# Designing a minibinder against holo-[acyl-carrier-protein] synthase

The target is holo-[acyl-carrier-protein] synthase from Bacilli.

Target sequence: MIKGIGIDIIELSRVREIIARQSKFVERILTINEKSKFETLTEARKVEFLAGRFAAKEAFSKAMGTGIGKELSFLDIEIGTDGFGKPFIVKPGIQAHLSISHSREYAVAQVIIEE

Starting binder: DEEDDLDEMLEEIENADMNSEEFEDEVDDLVIIMFFSFYEKQPNSDNSDTHSKFMDKMVEVWDLLDEVVDEGDEEVFKKLIKALKEMLDIVKNQ

The predicted pose of the binder on its target:
Amino acid sequence: MIKGIGIDIIELSRVREIIARQSKFVERILTINEKSKFETLTEARKVEFLAGRFAAKEAFSKAMGTGIGKELSFLDIEIGTDGFGKPFIVKPGIQAHLSISHSREYAVAQVIIEE
Amino acid sequence: DEEDDLDEMLEEIENADMNSEEFEDEVDDLVIIMFFSFYEKQPNSDNSDTHSKFMDKMVEVWDLLDEVVDEGDEEVFKKLIKALKEMLDIVKNQ
């Protein structure tokens, strides 16, 4: 049974600006494991990665029905990649389905939570 | 609506235990959401004074937050809350 659905979209240009101006931004959105992967990427890929992860975490919070806040922080959500490179929700450990897509200008993420 | 959510987050932080394990994350989450809310409302311009003021206040907030986390000083906590309120005013009154 589907418990919740969330979707989010973000402009890559906004993400590019914040990465360039405020390095602490990355540390406050990405978990340690996510940051480790982020640091291996080219500059263009870093923007896509952070935007995708931000959109995914927003979409997850919407699917949970809580939004980001007291009950659910950005750092409470971790996204990994499987052996095929497909992104998935590592924590929290609930039945969640994630898809992330991007174009030159946008990143979009959708989350479906089952129970 | 979105501004009401920001008001609620700030109120929760103002009433929070600054020594709790969750405090730093709660403040960070509010700052991140205020940042994206600010850029949603700003035309892609032009209003460089307001943009600079917002970014400067964000840096101030994160510096104060680091100090609260390290020391747990109630006077620094009050300064942090004041700075967060100033950030939110910039978001609301642009």

Every structure and outcome here is a computed prediction, and none is a lab measurement.

## Helices 3 and 1

Trial 1 is W62Q, in binder helix 3, where the tryptophan lies against target Q22, K24, F25 and R28. With the starting sequence as the baseline, the mutation raises predicted affinity. Q62 hydrogen-bonds to target Q22, and the salt bridges to target R28 shift from binder E24 and D28 to D25. Perhaps a slimmer side chain lets the helices settle better. This becomes the parent sequence, the best design so far and the basis for the next mutation.

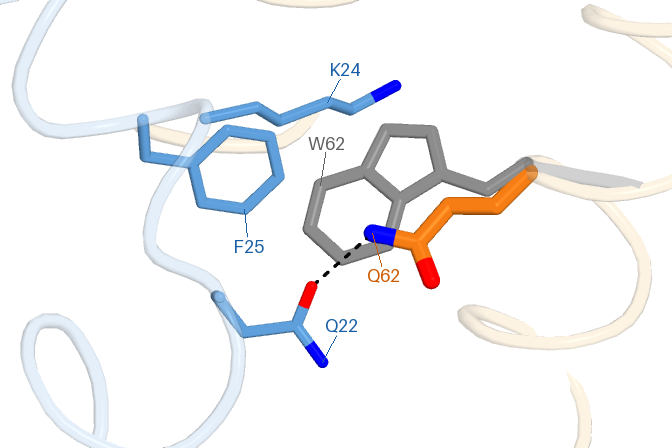
W62Q near target Q22, K24 and F25, with the old binder overlaid on the new pose; close-ups show old side chains in gray, new ones in orange and target residues in blue. Here and below, any dashes link polar atoms that lie close in one sampled model; the text follows the consensus of the predictions, so the two can differ.

Trial 2 is D5E, in helix 1, where the aspartate only grazes target G67. Predicted binding resembles that of the parent sequence. The longer glutamate rests against G67, apparently to little effect, and is not kept.

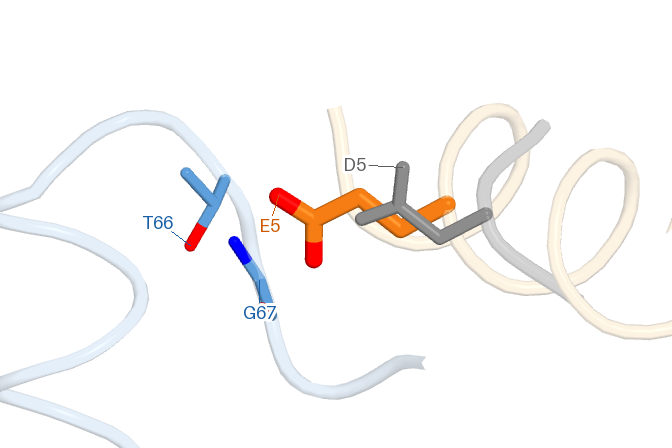
D5E beside target T66 and G67.

## Helix 2 and the following loop

Trial 3 is I33F, replacing a helix 2 isoleucine that contacts target I68 and F74. Predicted affinity turns out far lower, and the variant cannot be placed on the target with confidence. A rigid ring may be too large for this hydrophobic spot. I33 stays.

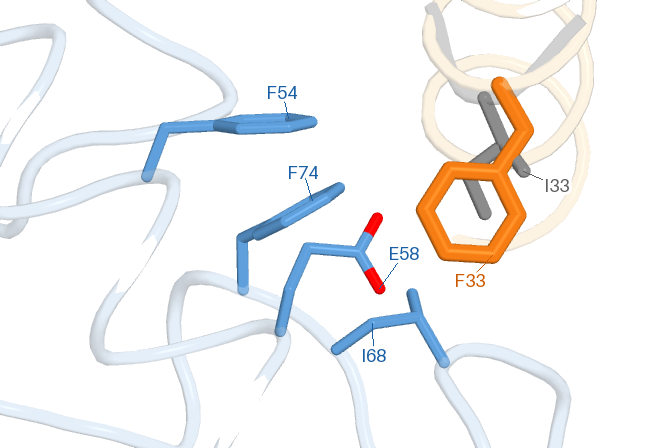
I33F with target F54, E58, I68 and F74.

Trial 4 combines E12I in helix 1 with Y39M in helix 2. E12 brushes target K70, and Y39 lies against target R14. Put simply, the pair is predicted to make the binder stick less tightly. I12 contacts K70 and M39 still meets R14. Losing an acid near a lysine could be the cost, but the mutations cannot be separated, and both are dropped.

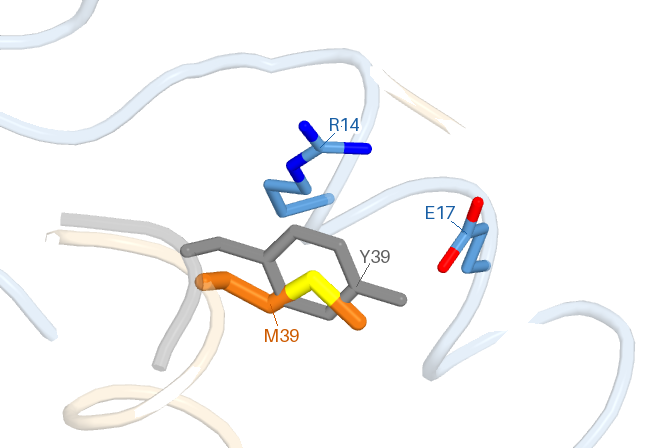
Y39M beside target R14 and E17.

Trial 5 is F35R, at a helix 2 phenylalanine that rests on target I18. The mutant is expected to bind far less avidly than the parent sequence. No reliable binding pose emerges, plausibly because arginine swaps a hydrophobic contact for a positive charge near target R14. It is discarded.

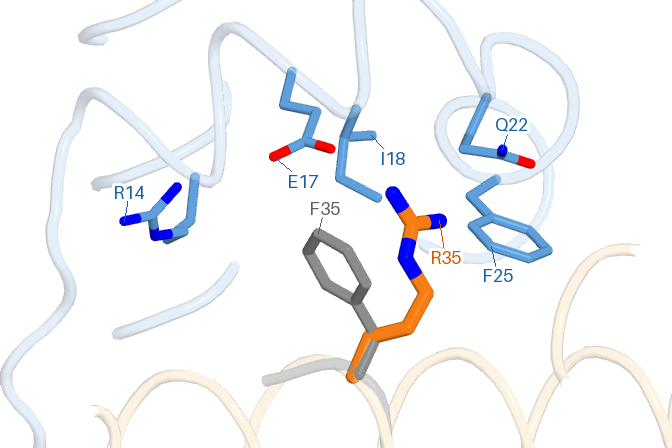
F35R overlaid on the earlier design's pose, with target R14, E17, I18, Q22 and F25.

Trial 6 is Y39N, again changing the tyrosine on target R14. For this variant, predicted affinity stays about level. Asparagine keeps the contact and adds a hydrogen bond to R14, which suggests that a ring is optional here. With no clear gain, Y39 remains.

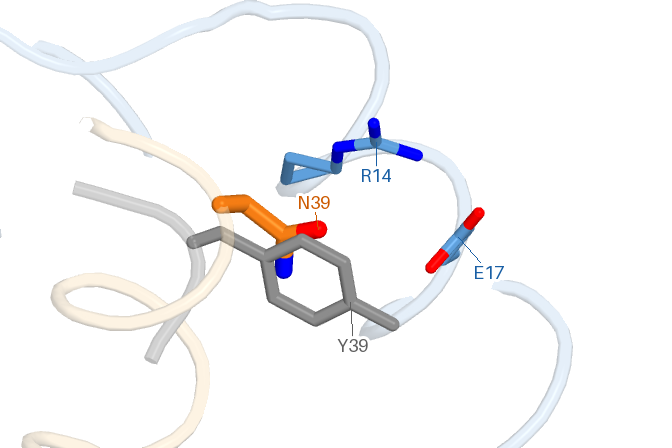
Y39N beside target R14 and E17.

Trial 7 is F36W. This helix 2 phenylalanine nestles among target I10, R14, V15, I18 and F54. Against the parent sequence, the mutation lowers predicted affinity. Of those partners, tryptophan keeps only I10 and F54, so the larger ring probably seats poorly in the pocket. F36 is retained.

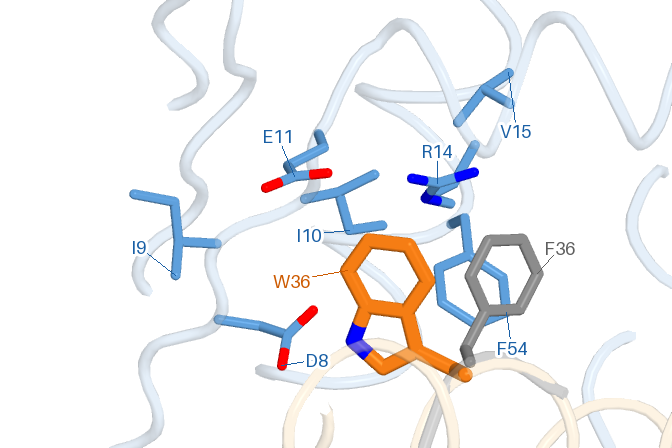
F36W among target D8, I9, I10, E11, R14, V15 and F54.

Trial 8 is S45A, at a binder loop residue with no consistent target contact. Modelled binding trails that of the parent sequence, so the serine stays. Alanine makes no consistent contact either. Binder M9 loses touch with target G69, but that also happens with Y39N at no evident cost, so the contacts leave this result unexplained.

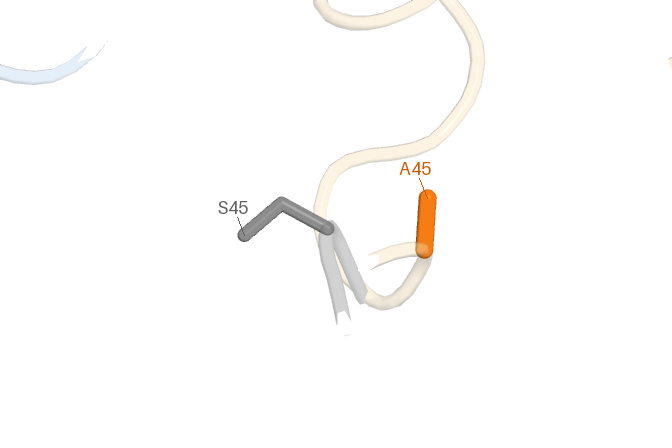
S45A, with the old binder overlaid on the new pose and no target residue near enough to draw.

## Around target R21 and F25

Trial 9 is V59D, at a helix 3 valine that has no lasting contact with the target. Predicted affinity following the mutation turns out higher. D59 forms a salt bridge with target R21, binder M55 and M58 now lie against that arginine, and Q62 moves its hydrogen bond to target K24. The likely benefit is a new charge pair that sacrifices no valine contact. V59D joins the parent sequence.

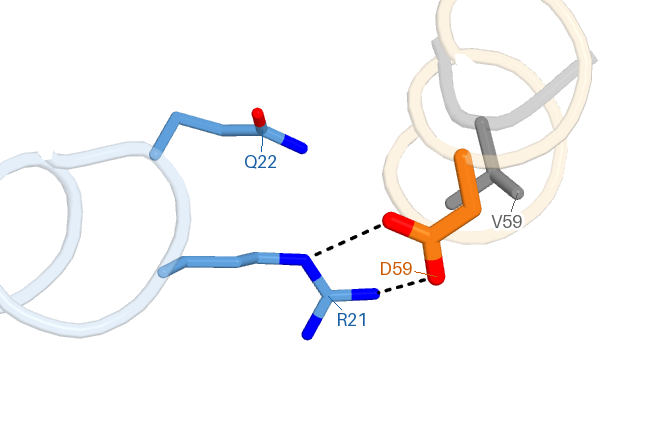
V59D beside target R21 and Q22.

Trial 10 is I32V, shortening a helix 2 residue that touches target F25, R28, I29 and F74. The binder is predicted to stick less tightly. Valine reaches the same partners, but binder F36 slips off target R14 and V15, and binder E40 comes close to the like-charged target E58. The missing methyl group may loosen the fit and shift the helix. I32 stays.

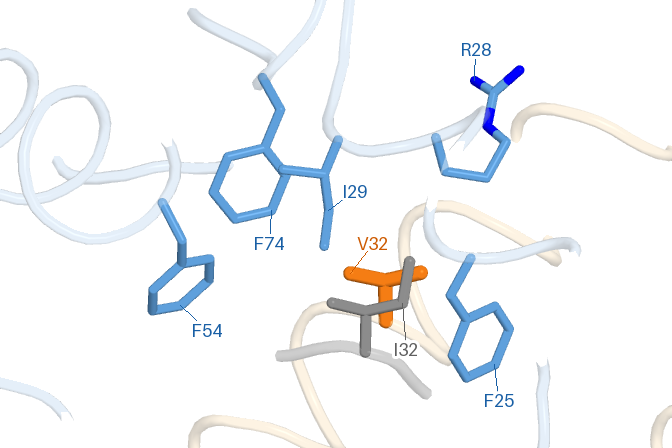
I32V among target F25, R28, I29, F54 and F74.

Trial 11 is M55D, at the helix 3 methionine lying against target R21. This mutant should, by prediction, bind less avidly than the parent sequence. D55 does form a salt bridge with R21, while binder F35 loses target R14 and binder D28 loses target K24 and F25. Since D59 already pairs with R21, another acid may be worth less than the methionine's packing. M55 is kept.

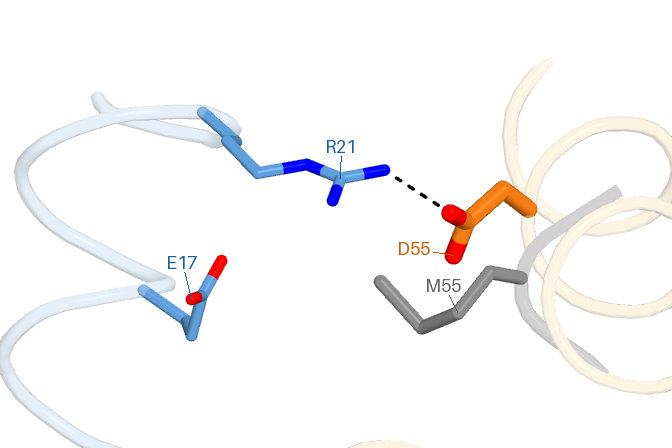
M55D beside target E17 and R21.

Trial 12 pairs F35Y with Q62M. In the current parent sequence, F35 touches target R14, E17 and I18, while Q62 contacts target Q22 and hydrogen-bonds to target K24. Predicted affinity for the target rises. Y35 still lies against R14 and I18, and adds hydrogen bonds to E17 and the R14 backbone. M62 rests on Q22 and target F25. Tyrosine offers a polar group without giving up the ring, and methionine offers hydrophobic contact without tryptophan's bulk. Either could account for the gain, and both carry forward.

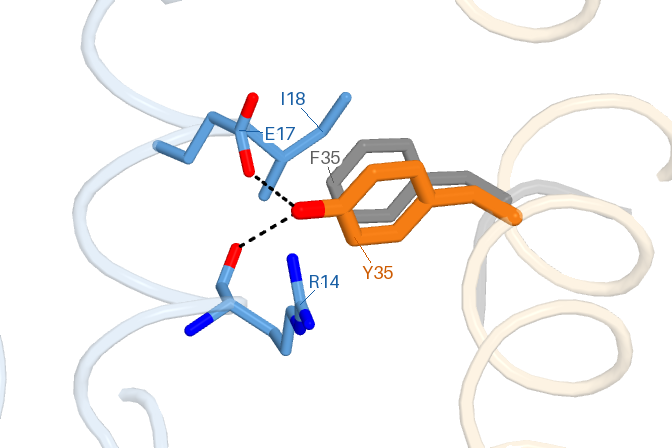
F35Y with target R14, E17 and I18.

Trial 13 combines M58F and D66E in helix 3. M58 touches target I18 and R21, and D66 forms a salt bridge with target K24. With the parent sequence as the baseline, the pair raises predicted affinity. F58 keeps the methionine's partners and extends to target Q22 and F25, whereas E66 has no stable contact. Binder loop residue D46 also gains a salt bridge with target R14. The ring's wider coverage is a plausible cause, though neither mutation is tested alone. Both enter the parent sequence.

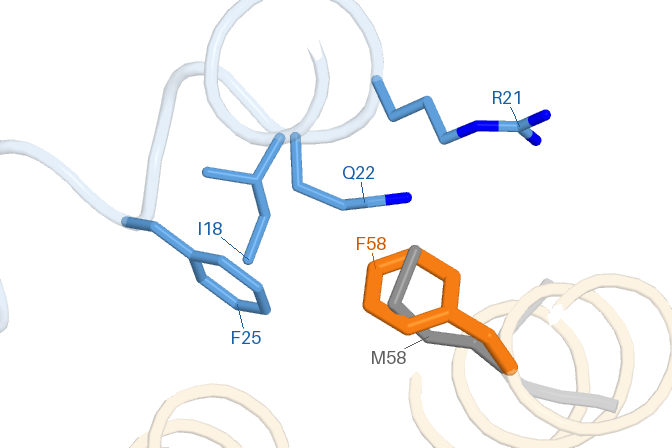
M58F with target I18, R21, Q22 and F25.

## Along helices 2 and 3

Trial 14 is E26Y with E40R, both in helix 2. E26 has no regular target partner, and E40 sits near the like-charged target D8. Predicted binding is much like that of the parent sequence. Y26 finds no partner either. R40 forms a salt bridge with D8, but the one between binder E12 and target K70 disappears, so gain and loss may cancel. Neither mutation is kept.

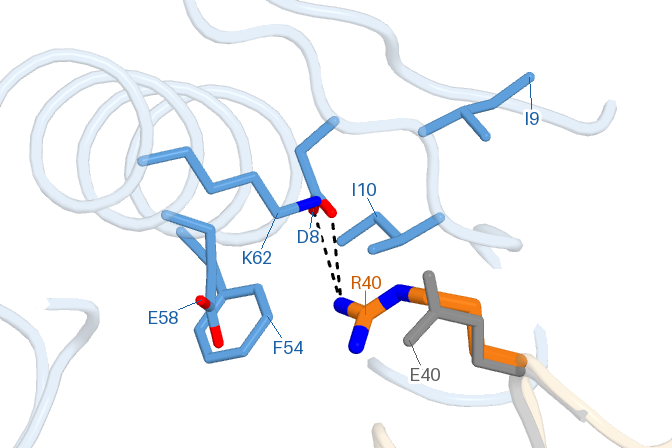
E40R with target D8, I9, I10, F54, E58 and K62.

Trial 15 is D25Y with M62I. In helix 2, D25 lies against target R28 and forms a salt bridge with it; in helix 3, M62 touches target Q22 and F25. Predicted affinity turns out much lower, with no trustworthy pose for the complex. Removing the acid, introducing a stiffer β-branched side chain at 62, or both could be responsible. The parent sequence stands.

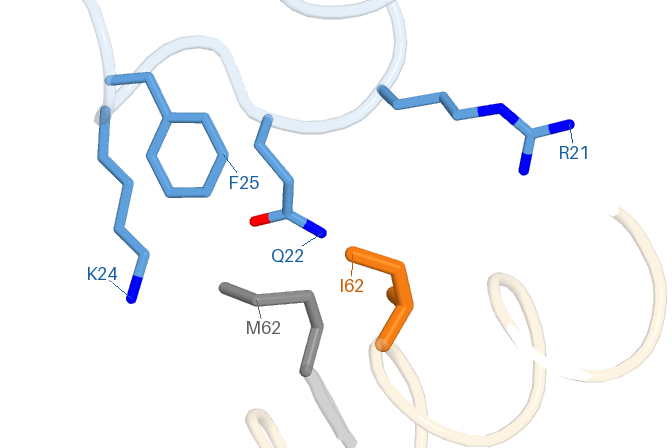
M62I overlaid on the earlier design's pose, with target R21, Q22, K24 and F25.

Trial 16 is F36V with D59E. F36 occupies the pocket of target I10, R14, V15, I18 and F54, and D59 pairs with target R21. Together, the mutations are predicted to make the binder stick far less tightly. E59 preserves the salt bridge, while V36 reaches only target F54 and E58. An underfilled pocket is the likelier cause, although this trial does not isolate it. Both are dropped.

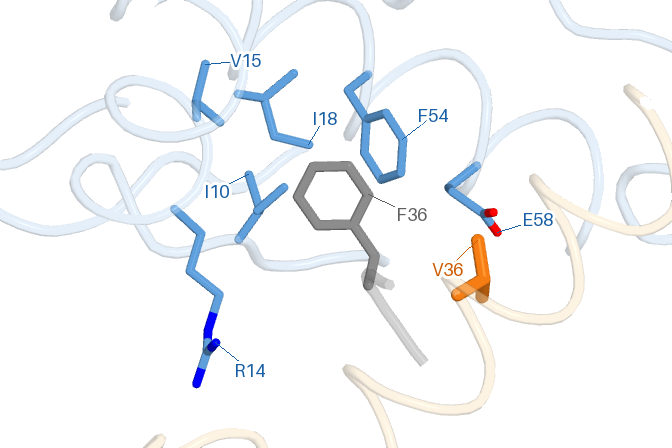
F36V among target I10, R14, V15, I18, F54 and E58.

## What this target wants

The best design comes from trial 13 and carries F35Y, M58F, V59D, W62M and D66E. It is predicted to bind far better than the starting sequence, with a confidently modelled interface.

Final binder: DEEDDLDEMLEEIENADMNSEEFEDEVDDLVIIMYFSFYEKQPNSDNSDTHSKFMDKFDEVMDLLEEVVDEGDEEVFKKLIKALKEMLDIVKNQ

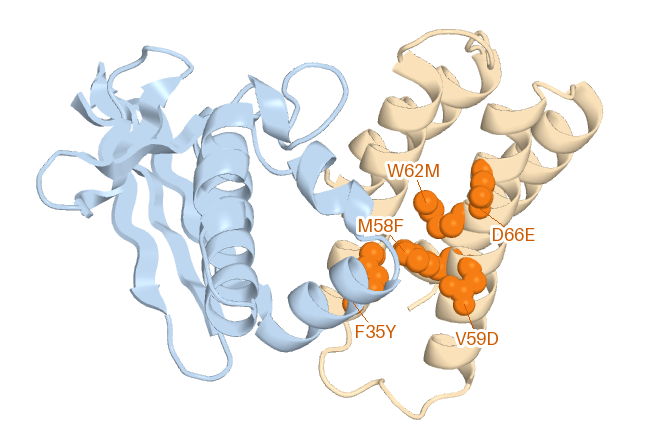
The final complex, with the target in pale blue, the binder in pale orange and side chains that differ from the start as orange spheres.

The predictions favor a closely fitted hydrophobic core on binder helix 2: I32 against target F25, I29 and F74, I33 against target I68 and F74, and F36 among target I10, V15, I18 and F54. Position 35 suits an aromatic ring over target I18, with tyrosine adding a hydrogen bond to the target's R14 backbone. On helix 3, they favor M55 beside target R21, with F58 and a flexible M62 covering target Q22 and F25, although Y35, F58 and M62 all arrive in paired mutations.

Around that core, the favored design sets acids against the target's basic residues: binder D59 with R21, D25 and D29 with R28, E24 and D28 with K24, D46 with R14, and E12 with K70. Only D59 is supported by a single-mutation trial. Positions 5 and 39 tolerate at least some change.

The predictions argue against resizing the core at 32, 33 or 36, placing arginine at 35, restoring tryptophan at 62, or trading the packing at 55 for another salt bridge.